Target, a winged helix-turn-helix transcriptional regulator from Archaea: MATSYKPDETLLLRYLGASPTLRIIDFFLDNPLSDYSKNEIARNLAMSRVTFFKYWKELEKSGALKVTRQIGRATMYQLDRKNEVVKQTIRLDMALARKTMAKAVEEYQKPVAMNPKGR
Starting binder, a nanobody: QVQLVESGGGLVQPGGSLRLSCVASGFSIIYRVINWFRQAPGKEREFVAGVYAEDNETYYADSVKGRFTVSRDDAKNTVYLQMNSLKPEDTGVYYCKRGFFSGSGDLWGQGTQVTVSS

A model of the two together, with the target as the first chain:
Amino acid sequence: MATSYKPDETLLLRYLGASPTLRIIDFFLDNPLSDYSKNEIARNLAMSRVTFFKYWKELEKSGALKVTRQIGRATMYQLDRKNEVVKQTIRLDMALARKTMAKAVEEYQKPVAMNPKGR
Amino acid sequence: QVQLVESGGGLVQPGGSLRLSCVASGFSIIYRVINWFRQAPGKEREFVAGVYAEDNETYYADSVKGRFTVSRDDAKNTVYLQMNSLKPEDTGVYYCKRGFFSGSGDLWGQGTQVTVSS
């Protein structure tokens, strides 16, 4: 049974598609002050191990991820906010939010049809 | 578990002031938009104010401009709505919301009642 996240996703995922790469980045944007192991992220995203590690490897190669600490055998990660691709992804996310909100403010303020018998 | 919890509502006389709080748990507000909505009796839920990320860029409905101020405290993961010069038409349940206008991935608080009565 497919859970449809398409109409319910963040603007970043809705506008650019919910690729595994972008889902991983978006997870970190919800959790920018914490670090996570790969297994924790895959579990939170309900992503298969095969899919997760395939796309994680590409993110790692791009320099988008930084290691923050080691806990036993687990390596903990955050987005590297100094990385230029990460910076521009965050800027895009914010720009989408601003443009969508500006349009929504106009729509939210449009007159609603009044009930002729109500207030 | 992610949630938003509003507080600070109450009964106030016209011309009075209230400050609402919206505390976020389970996610950070740093890169997210948090909006305030309200629902008056017999009416649809309407946008009140919103604040964006680190730029502290704000938007207001025309009906509240100059009277309401939205702000945020990233350290407390909290968004505030300062409501001044309150009018009876400001009466309603006030909700904070994360996310975008049309998605069920949106997160709503349970609301806090504001009553402005002479």

Residues are numbered sequentially along each chain as shown. Both proteins have an Arg98, so watch whose residue is meant.

Where does the starting nanobody sit? Mostly on target helices. Its first loop (CDR1) reaches an acidic patch, Asp26, Asp30 and Asp93, with greasy Leu29, Pro32 and Leu33 nearby. Binder Arg32 meets the acids, and binder Ile30 and Tyr31 cover the greasy part. The second loop (CDR2) lies along a helix presenting Met94, Ala97, Arg98 and Met101. The third (CDR3) extends towards target Leu11, Arg14 and Thr100, while its Arg98 pairs with target Asp30. Framework residues Phe37 and Phe47 rest near target Tyr108.

All structures and binding outcomes here are computational estimates; none has been measured.

We take one candidate at a time and compare it with the incumbent, the best design so far.

## Ala53 and Arg98

Problem: How is the thermodynamic favourability of binding affected by two edits made together, Ala53 to Ser in CDR2 and Arg98 to Thr in CDR3?

Solution: It is predicted to go down, and the incumbent stays. In the incumbent, binder Ala53 rests against target Met94, and binder Arg98 forms a salt bridge with target Asp30. The candidate's model is too uncertain to show what replaces them. Threonine carries no charge, so losing the salt bridge probably hurts, though the Ser53 edit may share the blame.

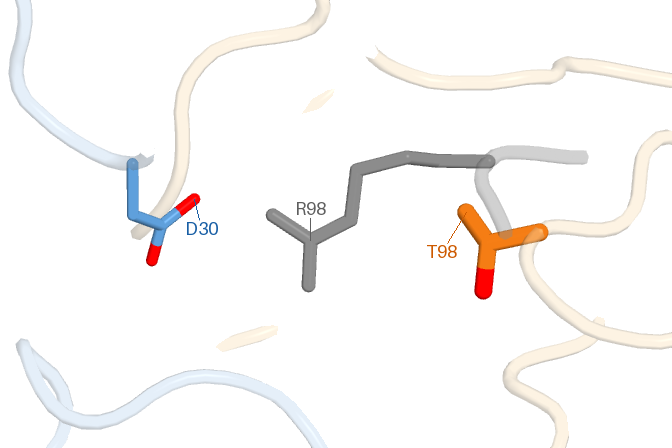
Binder Arg98 to Thr beside target Asp30, with the old side chain gray, the new one orange and the target blue. Dashes in these pictures mark polar contacts in a single prediction; only those that persist from model to model count as bonds in the text.

## Tyr52 and Phe101

Problem: How should the variant with Tyr52 to Pro in CDR2 and Phe101 to Ile in CDR3 be ranked against the incumbent in binding the target?

Solution: Level with it, by prediction, so the incumbent stays. Tyr52 lies across target Ala97, Arg98 and Met101; Pro52 keeps only Met101. Phe101 has no steady partner, whereas Ile101 reaches target Met101, Ala104 and Tyr108. Neighbouring Phe100 also picks up target Arg14. Perhaps the new greasy contacts offset the lost ones, but the pair cannot tell us what either edit does alone.

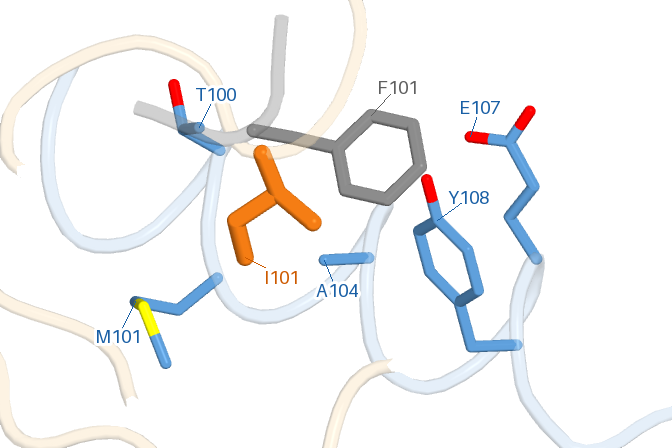
Binder Phe101 to Ile, with target Thr100, Met101, Ala104, Glu107 and Tyr108.

## Ser28 and Arg32

Problem: We only have budget for variants that improve binding. Does the pair Ser28 to Met and Arg32 to Glu, both in CDR1, qualify?

Solution: It doesn't; predicted binding goes down, and the incumbent stays. Arg32 forms salt bridges with target Asp26, Asp30 and Asp93, and its side chain hydrogen-bonds to the backbone of Asp26. Ser28 shares a backbone-to-backbone hydrogen bond with Asp30 and touches Pro32. The new contacts cannot be read reliably. Still, glutamate brings negative charge to an acidic patch, so repulsion is a likely contributor. Met28's share remains unknown.

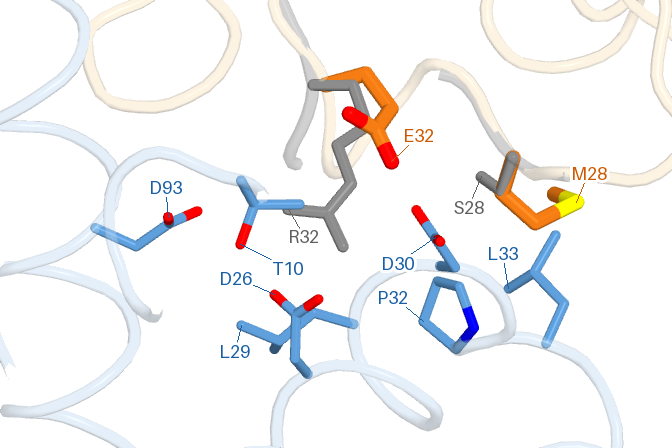
Binder Arg32 to Glu and Ser28 to Met, laid onto the earlier design's pose, near target Asp26, Leu29, Asp30, Pro32 and Asp93.

## Arg98 and Phe100

Problem: How is the favourability of binding affected by Arg98 to Glu together with Phe100 to Tyr, both in CDR3?

Solution: It is predicted to go down; the incumbent stays. Binder Arg98 starts out paired with target Asp30, and Phe100 lies against target Leu11, Ala97 and Thr100. The model does not settle where the replacements go. Glu98 reverses the charge that suited Asp30, which probably costs binding, but Tyr100 arrives at the same time and cannot be cleared.

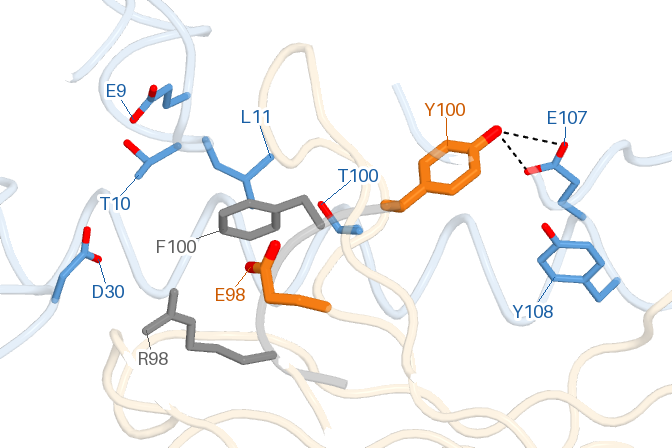
Binder Phe100 to Tyr and Arg98 to Glu, with target Leu11, Asp30, Thr100 and Tyr108 among the residues drawn.

## Tyr52 and Glu54

Problem: How should Tyr52 to Met with Glu54 to Leu, both in CDR2, be ranked against the incumbent?

Solution: Far above it, by prediction. This candidate becomes the incumbent. Tyr52 touches target Ala97, Arg98 and Met101; Met52 keeps Ala97 and Arg98 and swaps Met101 for Met94. Glu54 has only a glancing contact with Met94, while Leu54 settles firmly against it. Two greasy side chains now meet a greasy methionine, a plausible source of the gain. Binder Arg32 gives up some packing against Asp30 along the way. The edits came together, so the credit is shared.

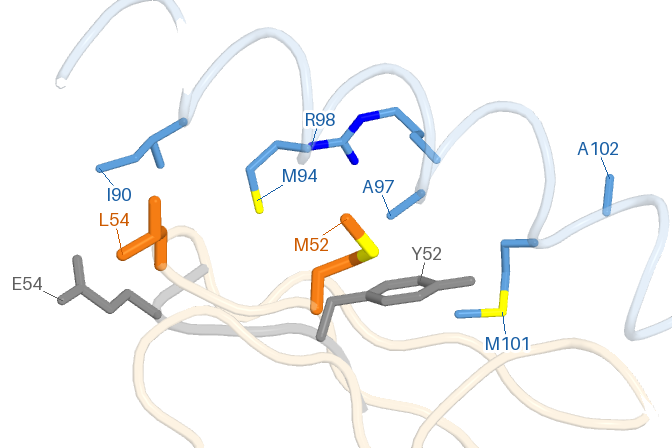
Binder Tyr52 to Met and Glu54 to Leu, with target Ile90, Met94, Ala97, Arg98, Met101 and Ala102.

## Tyr31 and Tyr59

Problem: Only improvements are worth the budget. Do Tyr31 to Pro in CDR1 and Tyr59 to Pro in CDR2 qualify as a pair?

Solution: They don't; predicted binding goes down by a large margin, and the incumbent stays. Tyr31 spreads over target Leu29, Pro32, Arg81 and Ile90, and Tyr59 covers target Met101. Neither proline has a dependable modelled position. Proline is smaller and lacks an aromatic ring, so lost coverage is a reasonable inference. Which tyrosine matters more stays open.

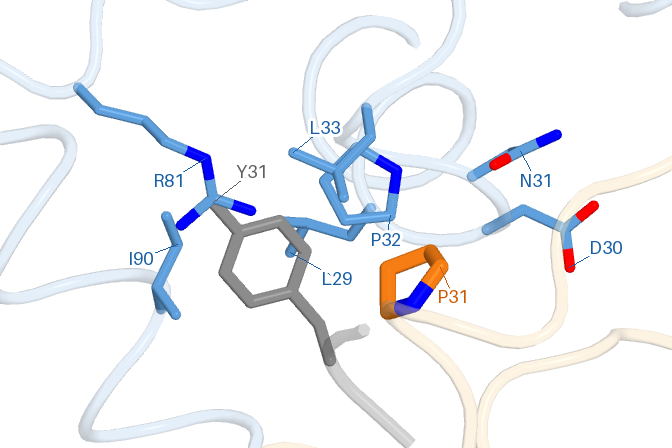
Binder Tyr31 to Pro, with target Leu29, Asp30, Pro32, Leu33, Arg81 and Ile90 among the residues drawn.

## Arg32 and Leu54

Problem: What happens to the favourability of binding when Arg32 becomes Lys in CDR1 and Leu54 becomes Tyr in CDR2?

Solution: It is predicted to go down; the incumbent stays. Lys32 keeps a salt bridge with target Asp30 but loses those with Asp26 and Asp93, along with the hydrogen bond to Asp26's backbone. Tyr54 still rests on target Met94. Nearby, binder Arg98 loses its salt bridge with Asp30, and Phe27 and Ile30 lose packing. The likeliest reason is the thinner set of charged contacts: positive charge alone does not replace everything arginine does here.

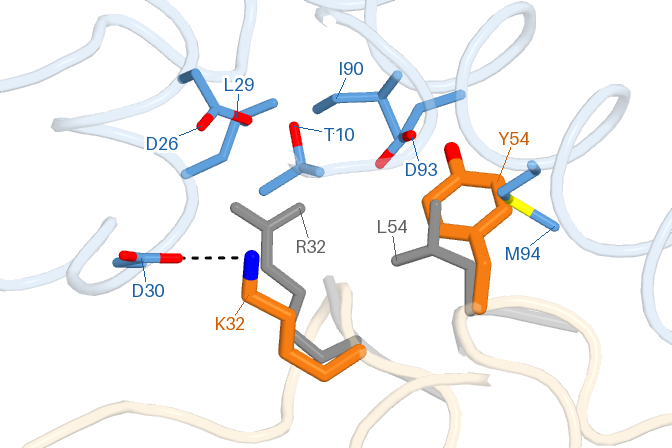
Binder Arg32 to Lys and Leu54 to Tyr, with target Asp26, Leu29, Asp30, Asp93 and Met94 among the residues drawn.

## Phe101 and Ser102

Problem: How should Phe101 to Ala with Ser102 to Asp, both in CDR3, be ranked against the incumbent?

Solution: Above it, by prediction, and this candidate becomes the incumbent. In the design being edited, Phe101 lies against target Leu11, Arg14 and Thr100, while Ser102 has no steady partner. Ala101 moves to target Met101, and Asp102 forms a salt bridge with target Arg14. The whole pose shifts: binder Val33 gains Ala97 and Met101, Arg32 gains Thr10, and Phe37 loses Tyr108. The new opposite-charge pairing probably helps, but the shift and the alanine edit prevent a clean assignment.

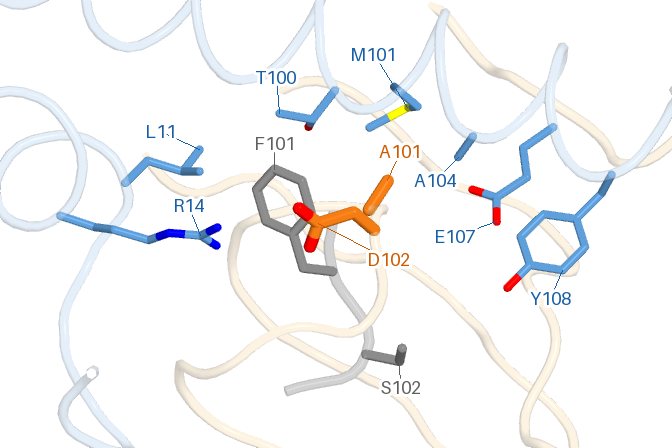
Binder Phe101 to Ala and Ser102 to Asp, with target Leu11, Arg14, Thr100, Met101 and Tyr108 among the residues drawn.

## Phe100 and Asp102

Problem: With money only for improvements, do we make Phe100 to Tyr plus Asp102 to Glu in CDR3?

Solution: We don't; predicted binding is flat, and the incumbent stays. Tyr100 keeps Phe100's contacts with target Leu11 and Arg14 and adds Thr100. Glu102 trades the salt bridge with Arg14 for one with target Lys103. Binder Ser104 loses its hydrogen bond to Arg14, and Arg32 and Tyr59 each lose some packing. An acid that still finds a basic partner may explain why little changes overall.

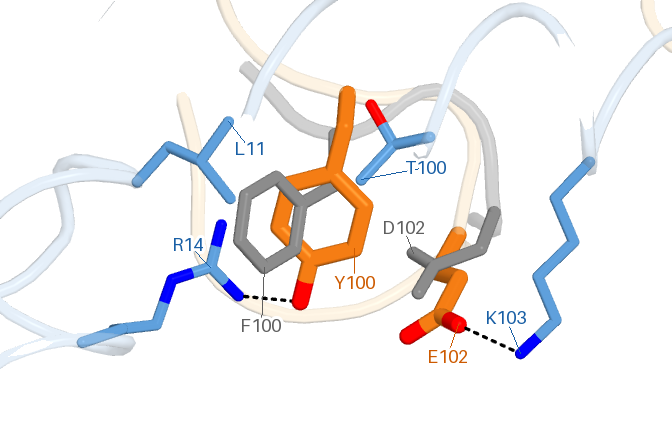
Binder Phe100 to Tyr and Asp102 to Glu, with target Leu11, Arg14, Thr100 and Lys103.

## Arg32 and Phe100

Problem: How is the favourability of binding affected by Arg32 to Lys in CDR1 with Phe100 to Tyr in CDR3?

Solution: It is predicted to go down; the incumbent stays. Once more Lys32 holds target Asp30 but not Asp26 or Asp93, and binder Arg98 loses its own salt bridge with Asp30. Tyr100 keeps Leu11, drops Arg14, and gains Thr10 and Ala97. Leu54 even picks up target Ile90 and Arg91. The lost charged contacts look like the better explanation, since Tyr100 came without a penalty in the previous candidate, although its partner there was different.

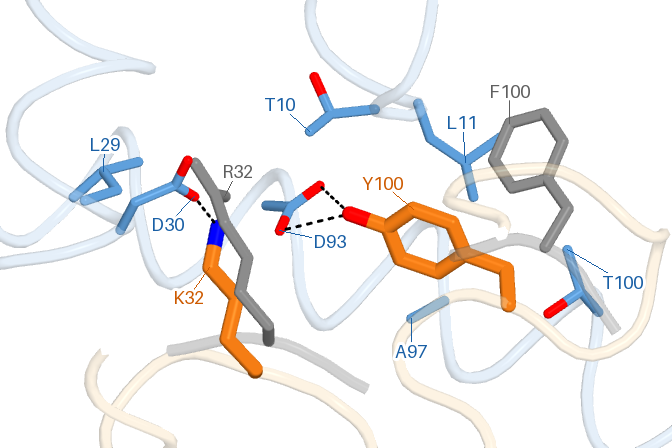
Binder Phe100 to Tyr and Arg32 to Lys, with target Thr10, Leu11, Asp30, Asp93 and Ala97 among the residues drawn.

## Ile30 and Arg32

Problem: How should Ile30 to Thr with Arg32 to Lys, both in CDR1, be ranked against the incumbent?

Solution: Far below it, by prediction; the incumbent stays. Ile30 rests on target Pro32 and Leu33, beside Arg32's network with the acids. The candidate's contacts are too poorly defined to compare. Threonine is smaller and more polar than isoleucine, so it probably suits that greasy spot less well, on top of whatever Lys32 costs.

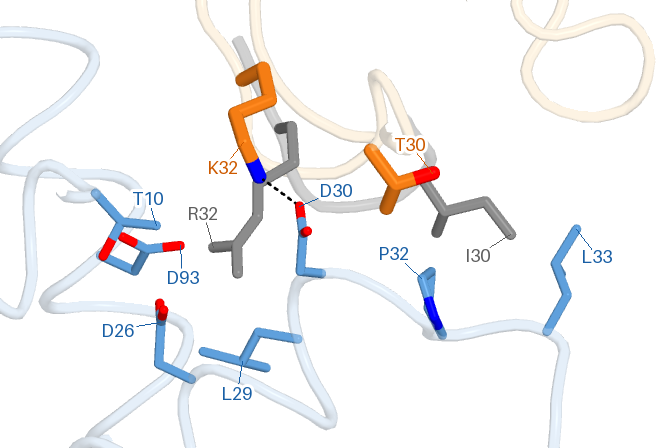
Binder Arg32 to Lys and Ile30 to Thr, with target Asp26, Asp30, Pro32, Leu33 and Asp93 among the residues drawn.

## Gly50 and Arg98

Problem: Does the pair Gly50 to Asp in CDR2 and Arg98 to Gly in CDR3 earn a place in a budget reserved for improvements?

Solution: It doesn't; predicted binding goes down by a large margin, and the incumbent stays. Gly50 only grazes target Met101, whereas binder Arg98 holds its salt bridge with target Asp30. The new arrangement cannot be trusted in detail. Glycine has no side chain with which to pair with Asp30, a probable loss. Asp50 also puts a charge near a greasy residue, so the damage may come from both.

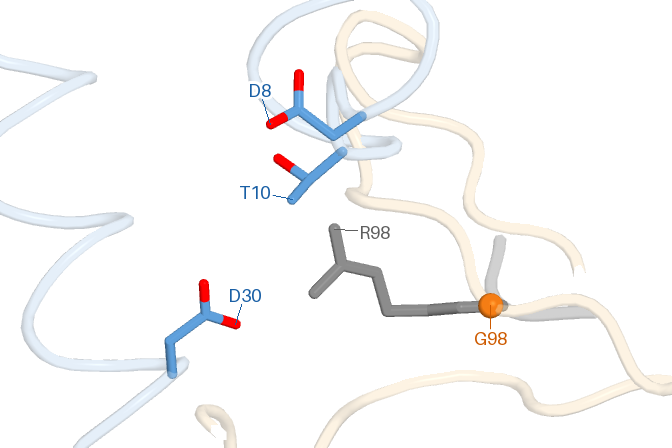
Binder Arg98 to Gly, laid onto the earlier design's pose, with target Asp8, Thr10 and Asp30.

## Ser104 and Asp106

Problem: What do Ser104 to Pro and Asp106 to Ser, both in CDR3, do to the favourability of binding?

Solution: It is predicted to be unaffected, so the incumbent stays. Ser104 hydrogen-bonds to target Arg14; Pro104 merely lies against it. Asp106 brushes the target segment from Tyr5 to Leu11, and Ser106 has no lasting contact. The pose shifts, costing Arg32 its touch on Thr10 and Val33 its contacts with Ala97 and Met101. Why these losses leave the prediction level is not clear from the contacts.

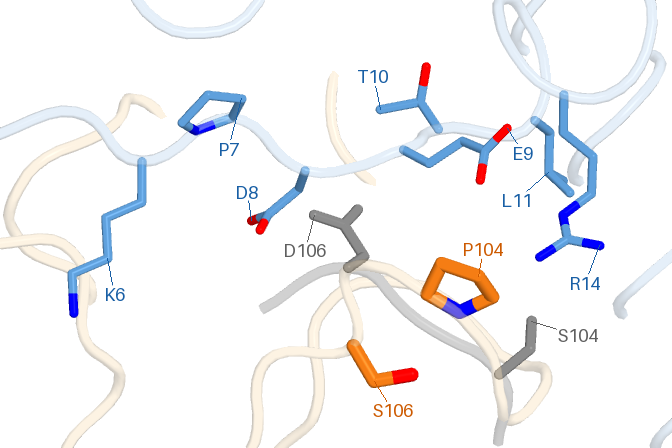
Binder Asp106 to Ser and Ser104 to Pro, with target Lys6, Pro7, Glu9, Leu11 and Arg14 among the residues drawn.

## Asp102 and Ser104

Problem: Where does Asp102 to Leu with Ser104 to Asp, both in CDR3, rank against the incumbent?

Solution: Below it, by prediction; the incumbent stays. Asp102's salt bridge with target Arg14 disappears, and Leu102 finds no steady partner. Asp104 gives up Ser104's hydrogen bond to Arg14 for a faint brush with Pro7 and Asp8. The pose shifts too, returning Phe37 to Tyr108 but loosening Arg32, Val33 and Tyr59. Leucine cannot pair with a positive charge, which probably matters; moving the acid to position 104 does not restore the pairing.

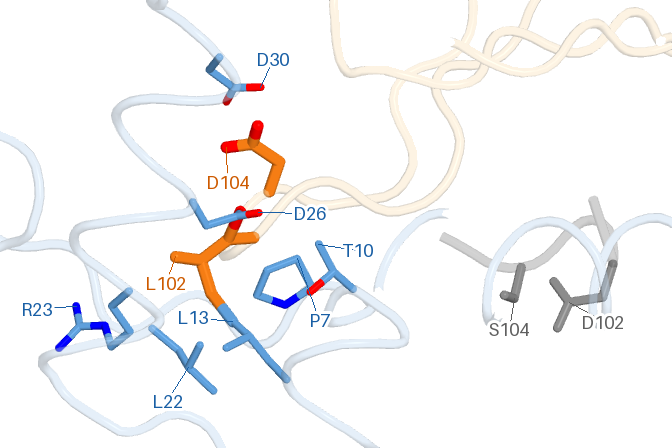
Binder Asp102 to Leu and Ser104 to Asp, with the old binder laid onto the new pose near target Pro7, Thr10, Arg23, Asp26 and Asp30.

## Phe100 and Ser104

Problem: Do Phe100 to His and Ser104 to Gln, both in CDR3, qualify when only improvements are funded?

Solution: They don't; predicted binding is flat, and the incumbent stays. His100 keeps Phe100's contacts with target Leu11 and Arg14 and adds a hydrogen bond to Arg14. Gln104 loses Ser104's hydrogen bond to that same arginine, leaving only a light touch. One polar contact may simply stand in for another.

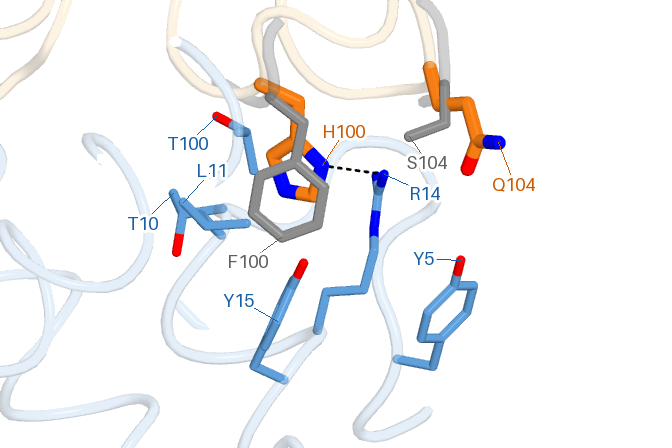
Binder Phe100 to His and Ser104 to Gln, with target Tyr5, Thr10, Leu11 and Arg14 among the residues drawn.

## Gly99 and Phe100

Problem: How is the favourability of binding affected by Gly99 to Pro and Phe100 to Leu, neighbours in CDR3?

Solution: It is predicted to go up, and this candidate becomes the incumbent. Phe100 leaves target Leu11 and Arg14, and Leu100 settles against target Tyr5 and Thr10. Position 99 makes only slight contact either way. As the pose shifts, binder Asn35 gains Met101, Phe37 gains Tyr108 and Ala61 gains Gln109, while Arg32 and Val33 lose some packing. The smaller leucine may fit the new site better, but proline also stiffens the backbone, and the two effects cannot be separated.

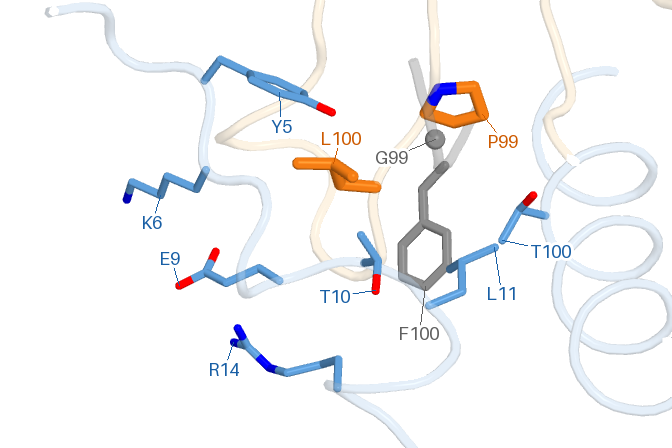
Binder Phe100 to Leu and Gly99 to Pro, with target Tyr5, Glu9, Thr10, Leu11 and Arg14 among the residues drawn.

## What this target wants from a binder

The last incumbent is the best design overall, predicted to bind far better than the start.

Final binder: QVQLVESGGGLVQPGGSLRLSCVASGFSIIYRVINWFRQAPGKEREFVAGVMALDNETYYADSVKGRFTVSRDDAKNTVYLQMNSLKPEDTGVYYCKRPLADGSGDLWGQGTQVTVSS

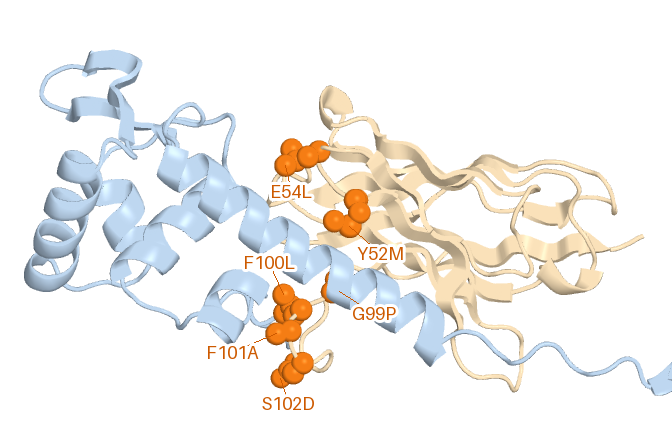
The whole final complex, target pale blue and binder pale orange, with side chains that differ from the start shown as orange spheres.

What do the predictions favor? First, positive charge facing the acidic patch. Keep arginine at binder position 32, where it meets target Asp26, Asp30 and Asp93. Every candidate with lysine or glutamate there ranked lower, though always alongside another edit. Keep binder Arg98 for target Asp30 as well: threonine, glutamate and glycine all appeared in weaker candidates, again never alone.

Second, greasy side chains for the greasy surfaces. Met52 and Leu54 suit the helix around target Met94, and came in together with a large predicted gain. Ile30 and Tyr31 cover the surface around target Pro32, and Tyr59 covers Met101. Avoid prolines at 31 and 59 together, and be wary of threonine at 30.

Third, an acid at position 102 for target Arg14. Aspartate arrived with a gain, glutamate held level by finding Lys103, and leucine appeared in a weaker candidate. Position 104 looks more forgiving: proline and glutamine both held level despite losing serine's hydrogen bond.

Finally, position 100 tolerates change. Tyrosine and histidine each appeared in level candidates, and leucine, with Pro99, in a better one. Small alanine at 101 is compatible with the best design, but its own contribution remains untested.